# Tuning a minibinder against an Aspergillus chitin-binding type-2 domain-containing protein

Target sequence: MPGSAQPIMGLTASPGHADATTNFQSQNDRSGGCTQPPPNNCDFYKQCLESRYHCGPSGYPIGFGQTFCEKSLVWRSKMSTSGQEWITKTMLCLQEELVPFANGSESQTCSELKQYALGTHAECYVRSGVCTLPIEDWGKILEIVGPALISAPENFKSAFETAGDCLKLYFWLLGKVFHGSTSSLD

Starting binder: GPPTPEQRRVILRIAIATRILQIAEFFHNFVEKTDDPKREAYLRGFSALIRRMRRLLRSLRRELRRLRQ

Backbone model:
Amino acid sequence: MPGSAQPIMGLTASPGHADATTNFQSQNDRSGGCTQPPPNNCDFYKQCLESRYHCGPSGYPIGFGQTFCEKSLVWRSKMSTSGQEWITKTMLCLQEELVPFANGSESQTCSELKQYALGTHAECYVRSGVCTLPIEDWGKILEIVGPALISAPENFKSAFETAGDCLKLYFWLLGKVFHGSTSSLD
Amino acid sequence: GPPTPEQRRVILRIAIATRILQIAEFFHNFVEKTDDPKREAYLRGFSALIRRMRRLLRSLRRELRRLRQ
């Protein structure tokens, strides 16, 4: 058997039916955006998720994923240099977490996809460095997610979880400074 | 002149506690604008944290003043 390396299978990277009136699909491209989403790009949600799941305008791929991604691009230039880097890393983190569902390796209902996707937000935010951003950048993040936060309790839980993770970090640092750092060198 | 090692530790504690206070104030304001069933419990938690950090910062600032005299 030739090679054990996994081929890149972009199963549904092609545009929707209207754009695909030429009837061509490119989701099986080895390096397609459905297996390796490019940075600062929102095409993943429509071309890779909505095309496979058809959740509609109120479902996660269009109503949440693509909407949040597009607002992030609009607001990115208004953030600090660190905030712009955080936006790029976070958008990429959120899309990469969904690649297994976009390429057919995993399958979910529209409801399960939404719950899973929203559940990845806190980890992606913290891993990308949200806790050290200036408070002004946090204000911009609220502009990006604000309307969805009011209408989607899972985004609300994600914001609260992010707050907890950041506070844990700073309380841990405070403890180190109060009790000395020699015990942490182990 | 440059701060002593003891002064540096107090300055660092002030910086970290200030950041905790900023985070707590930001999320207190965020929670005030929500309609979550746990809203009041969250507000009580963040308010208590804010008060605790303000007390700590007053104490640390007093300590730093003593070390600089």

Every structure and binding effect described here is a computational prediction, not a measurement.

## Along the first helix

Binder F26 rests against target I135, W138 and L142. Is F26→Y tolerated without loss of affinity?

Result: No, predicted affinity falls, and the starting design remains the incumbent, the best so far. The variant has no reliable bound structure, but the added hydroxyl probably suits this nonpolar patch poorly.

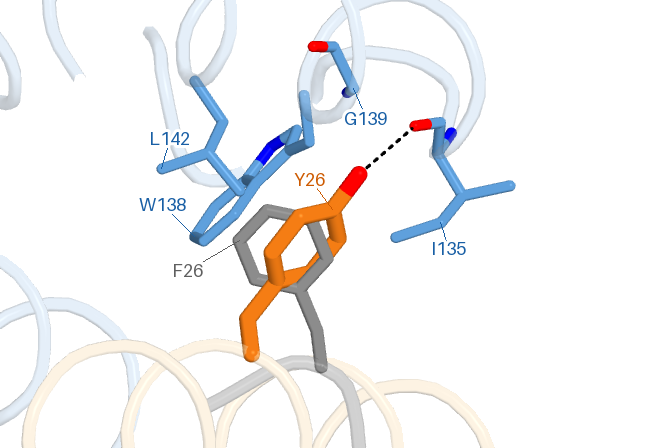
F26→Y, with the old side chain in gray, the new one in orange, and target I135, W138, G139 and L142 in blue. Each close-up shows one of several predicted models, with close polar atoms joined by dashes; only those that persist from model to model count as bonds in the text.

Binder L12 touches target V177. If you are deciding whether to order L12→M, should you expect better or worse binding than the incumbent's?

Result: Neither; predicted binding is about the same, so leucine stays. Methionine also reaches V177, suggesting that either hydrophobic side chain can serve.

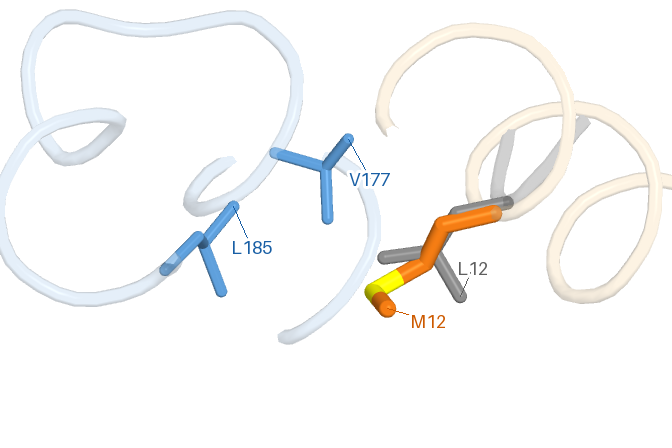
L12→M beside target V177 and L185.

Binder F26 meets target I135, W138 and L142, while its neighbor F27 meets target W138, A159 and A163. Does F26→A/F27→K make the association less stable?

Result: Yes, the modelled association is far less stable, with no dependable placement of the binder. Removing two rings and bringing a charge to a hydrophobic surface could both contribute.

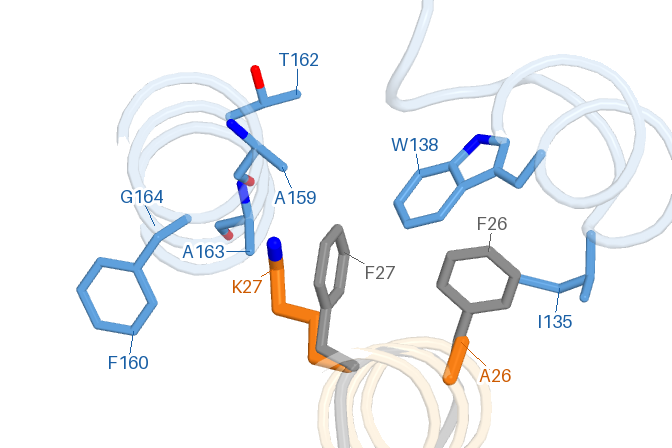
F26→A/F27→K laid onto the incumbent's pose, near target I135, W138, A159 and A163.

What does F26→Q do to binding, replacing only the ring that lies against target I135, W138 and L142?

Result: It greatly weakens predicted binding, and the new contacts are uncertain. Glutamine is polar and lacks the ring that tyrosine retains, so this patch seems to favor a large, wholly nonpolar partner.

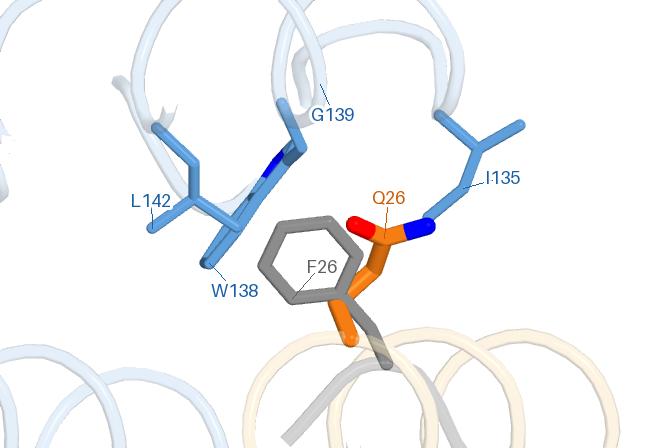
F26→Q among target I135, W138, G139 and L142.

Binder R19 hydrogen-bonds to the backbone of target C131 and L133 and leans on target Y170; binder L12 touches target V177. Does L12→I/R19→M make a better binder?

Result: No, a far worse one in the prediction, without a trustworthy bound arrangement. Methionine cannot replace arginine's hydrogen bonds, a plausible cause, although isoleucine may share the blame.

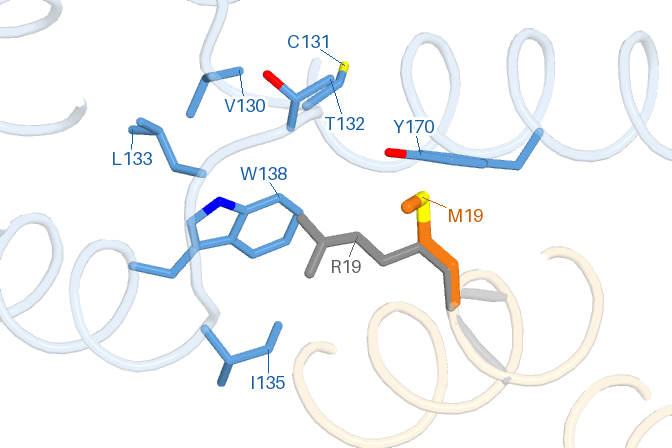
R19→M laid onto the incumbent's pose, near target C131, L133 and Y170.

R19→L/L60→M changes the same hydrogen-bonding arginine along with binder L60, which grazes target F178 from the second helix. Is the pair tolerated without loss of affinity?

Result: No, computed affinity drops sharply, and the binder cannot be placed reliably. Both variants with a nonpolar residue at position 19 fare badly, which points to the lost hydrogen bonds, though neither isolates that change.

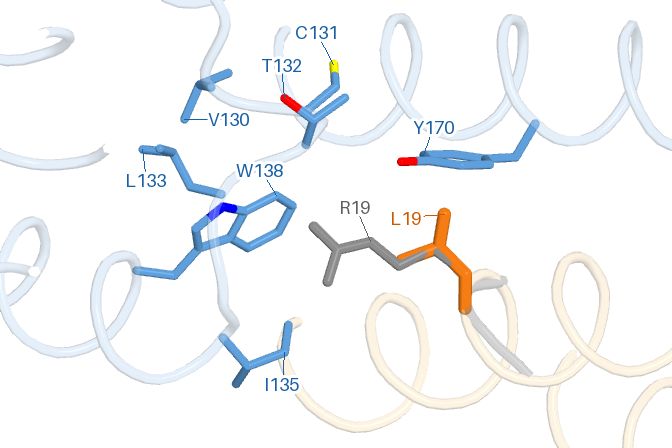
R19→L laid onto the incumbent's pose, near target C131, L133 and Y170.

## Around target V177 and F160

Binder R13 hydrogen-bonds to the backbone of target V177 and contacts both V177 and F178. On the second helix, binder Y42 lies against target F160. Would R13→Q/Y42→R be a better or worse variant to order than the incumbent?

Result: Better; predicted binding improves greatly, and both mutations carry forward. Q13 loses the hydrogen bond but still touches V177 and F178, R42 still touches F160, and binder F30 loses contact with target A159. These contacts do not explain the gain, and neither mutation can be credited alone.

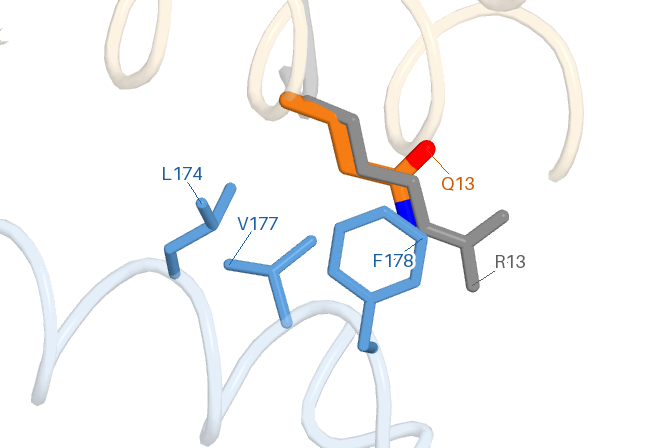
R13→Q beside target L174, V177 and F178.

In this incumbent, binder F27 contacts target W138, A159, F160 and A163. Does F27→M make the association less stable?

Result: No, it is predicted to become more stable, and M27 joins the incumbent. Methionine keeps only F160 and A163, while binder F30 regains target A159 and binder D36 leaves target F156. A flexible hydrophobic side chain may fit here more easily than a rigid ring.

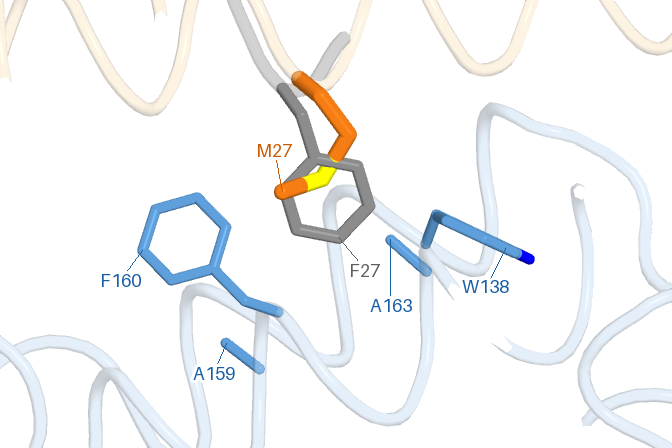
F27→M among target W138, A159, F160 and A163.

## The connecting loop and its neighbors

Binder D36, in the loop between the helices, only brushes target F160, and binder R52, on the second helix, only brushes target F171. What does D36→P/R52→F do to binding?

Result: Nothing notable; computed binding holds steady, and neither mutation is kept. Binder P36 settles against target F156 and F160, and binder P37 reaches F156, while F52 finds no lasting partner. Added contacts need not mean a better design.

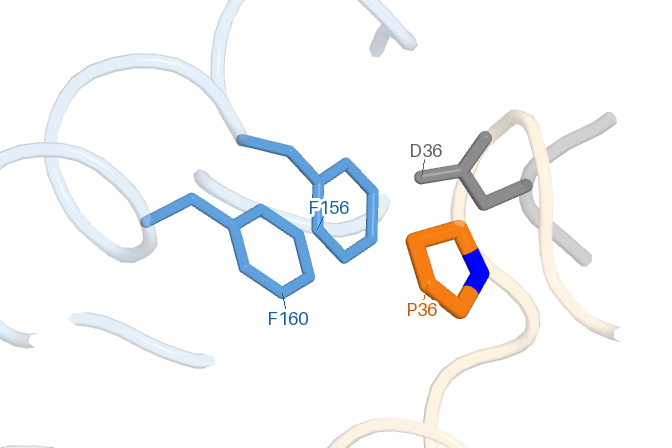
D36→P beside target F156 and F160.

Binder D35, also in the loop, has no consistent contact with the target. Does D35→G make a better binder?

Result: No, it is predicted to be much the same, so D35 stays. Glycine makes no steady contact either, which may explain the indifference, although binder M53 now meets target F171.

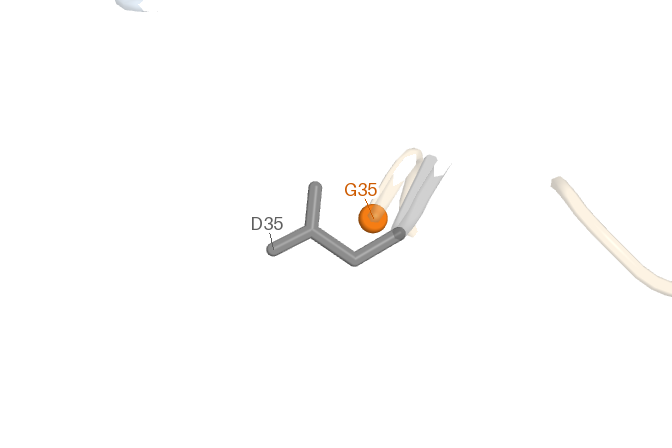
D35→G, with no target residue near enough to be drawn.

Near the end of the first helix, binder F30 sits among target L142, L149, F156, A159 and F160. Is F30→S tolerated without loss of affinity?

Result: No, the predicted loss is large. Serine only skims L142 and F156, and is probably too small and polar to fill the hydrophobic space that the ring occupies.

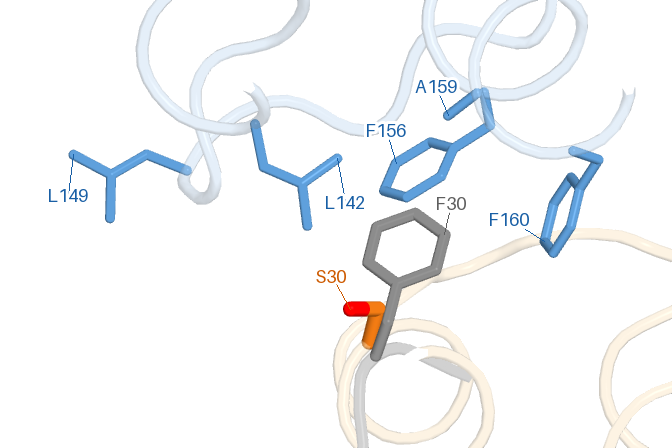
F30→S among target L142, L149, F156, A159 and F160.

Suppose you could order D36→A, which replaces the loop aspartate that brushes target F160. Would it bind better or worse than the incumbent?

Result: Better; modelled binding improves, and A36 is carried forward. Alanine contacts target F156 and F160. Binder F30 trades target F160 for I150, binder T34 also gains I150, and binder P37 reaches target P153. Removing the charge may let the loop settle against this nonpolar surface.

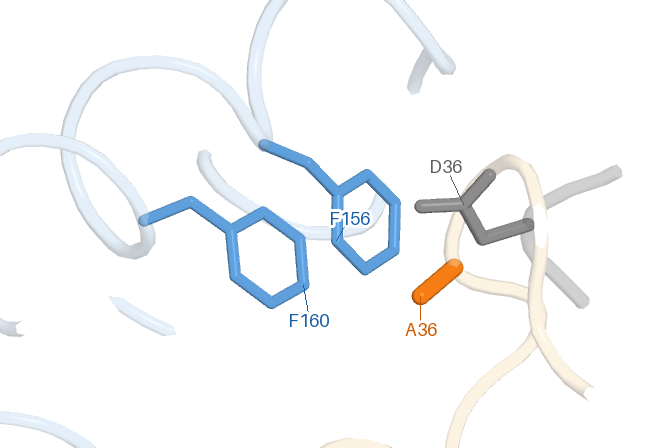
D36→A beside target F156 and F160.

Binder F30 now contacts target L142, L149, I150, F156 and A159. Does F30→Y make the association less stable?

Result: Yes, predicted stability falls, so phenylalanine stays. Tyrosine keeps L142, F156 and A159 and adds target F160, but loses L149 and I150, while binder P37 parts from target P153. Accommodating the hydroxyl probably shifts the ring within its hydrophobic surroundings.

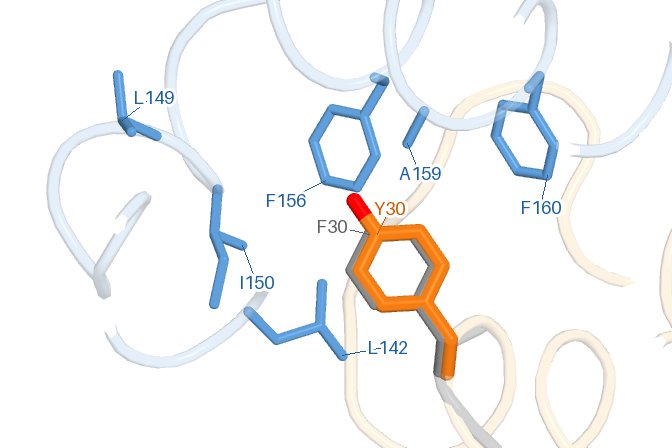
F30→Y among target L142, L149, I150, F156, A159 and F160.

## Beside target L133 and F156

Binder R19 still hydrogen-bonds to the backbone of target C131 and L133 and rests on target Y170. What does R19→Y do to binding?

Result: It weakens predicted binding, and arginine stays. Tyrosine keeps the L133 bond and the Y170 contact and adds a hydrogen bond to target W138, but the C131 bond disappears and binder I23 loses Y170. Arginine, with several hydrogen-bond donors, seems better suited to this stretch of backbone.

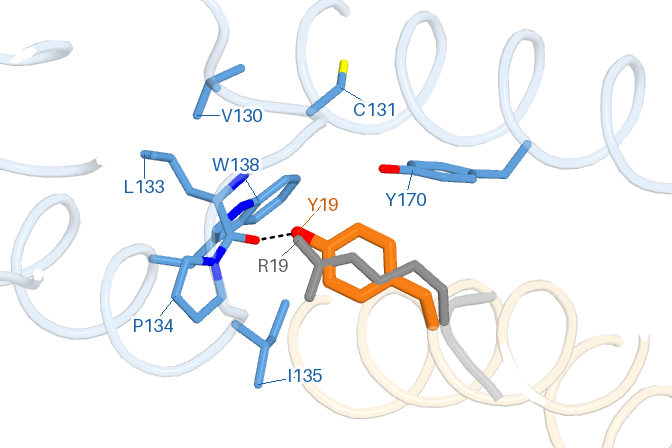
R19→Y near target C131, L133, W138 and Y170.

In the loop, binder A36 touches target F156 and F160. Does A36→P make a better binder?

Result: No, expected binding is about the same, and alanine stays. Proline holds both contacts, binder F30 and F46 gain target F160, and F30 loses target I150. Either compact nonpolar residue appears acceptable. Why proline brings no gain over aspartate when paired with R52→F remains unclear.

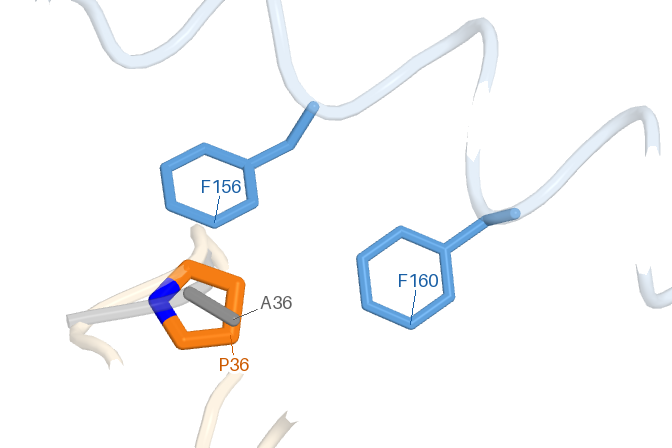
A36→P beside target F156 and F160.

## The whole interface

The best design carries R13→Q/F27→M/D36→A/Y42→R and is predicted to bind far better than the start.

Its sequence: GPPTPEQRRVILQIAIATRILQIAEFMHNFVEKTDAPKREARLRGFSALIRRMRRLLRSLRRELRRLRQ

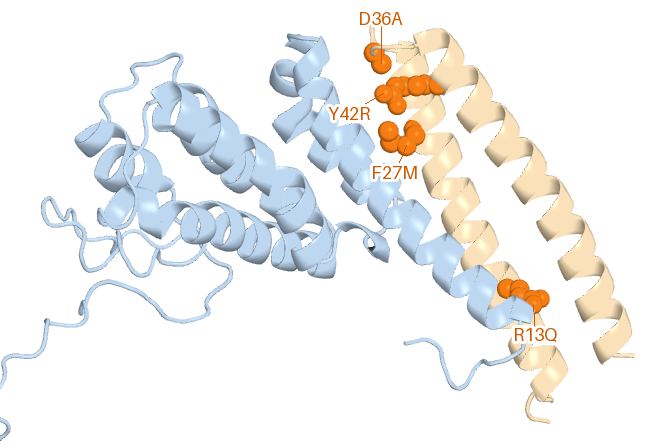
The final complex, with the target in pale blue, the binder in pale orange, and the side chains changed by R13→Q/F27→M/D36→A/Y42→R as orange spheres.

The predictions favor a broad hydrophobic face with a polar anchor. That anchor is binder R19, which bonds to the backbone of target C131 and L133. Phenylalanine is preferred at binder position 26, against target I135, W138 and L142, and at position 30, against target L142, L149, I150, F156 and A159. Binder I16, I20, I23 and L49 cover the target helix around L167, Y170 and F171, though no variant tests them.

Near target F160, the predictions favor flexible methionine at binder position 27 and a compact, uncharged residue, alanine or proline, at 36. Binder Q13 and R42 are favored as a pair, while position 12 accepts leucine or methionine and position 35 accepts aspartate or glycine. The changes to avoid are replacing R19 and putting a small or polar side chain at 26 or 30, where even tyrosine's added hydroxyl lowers predicted binding.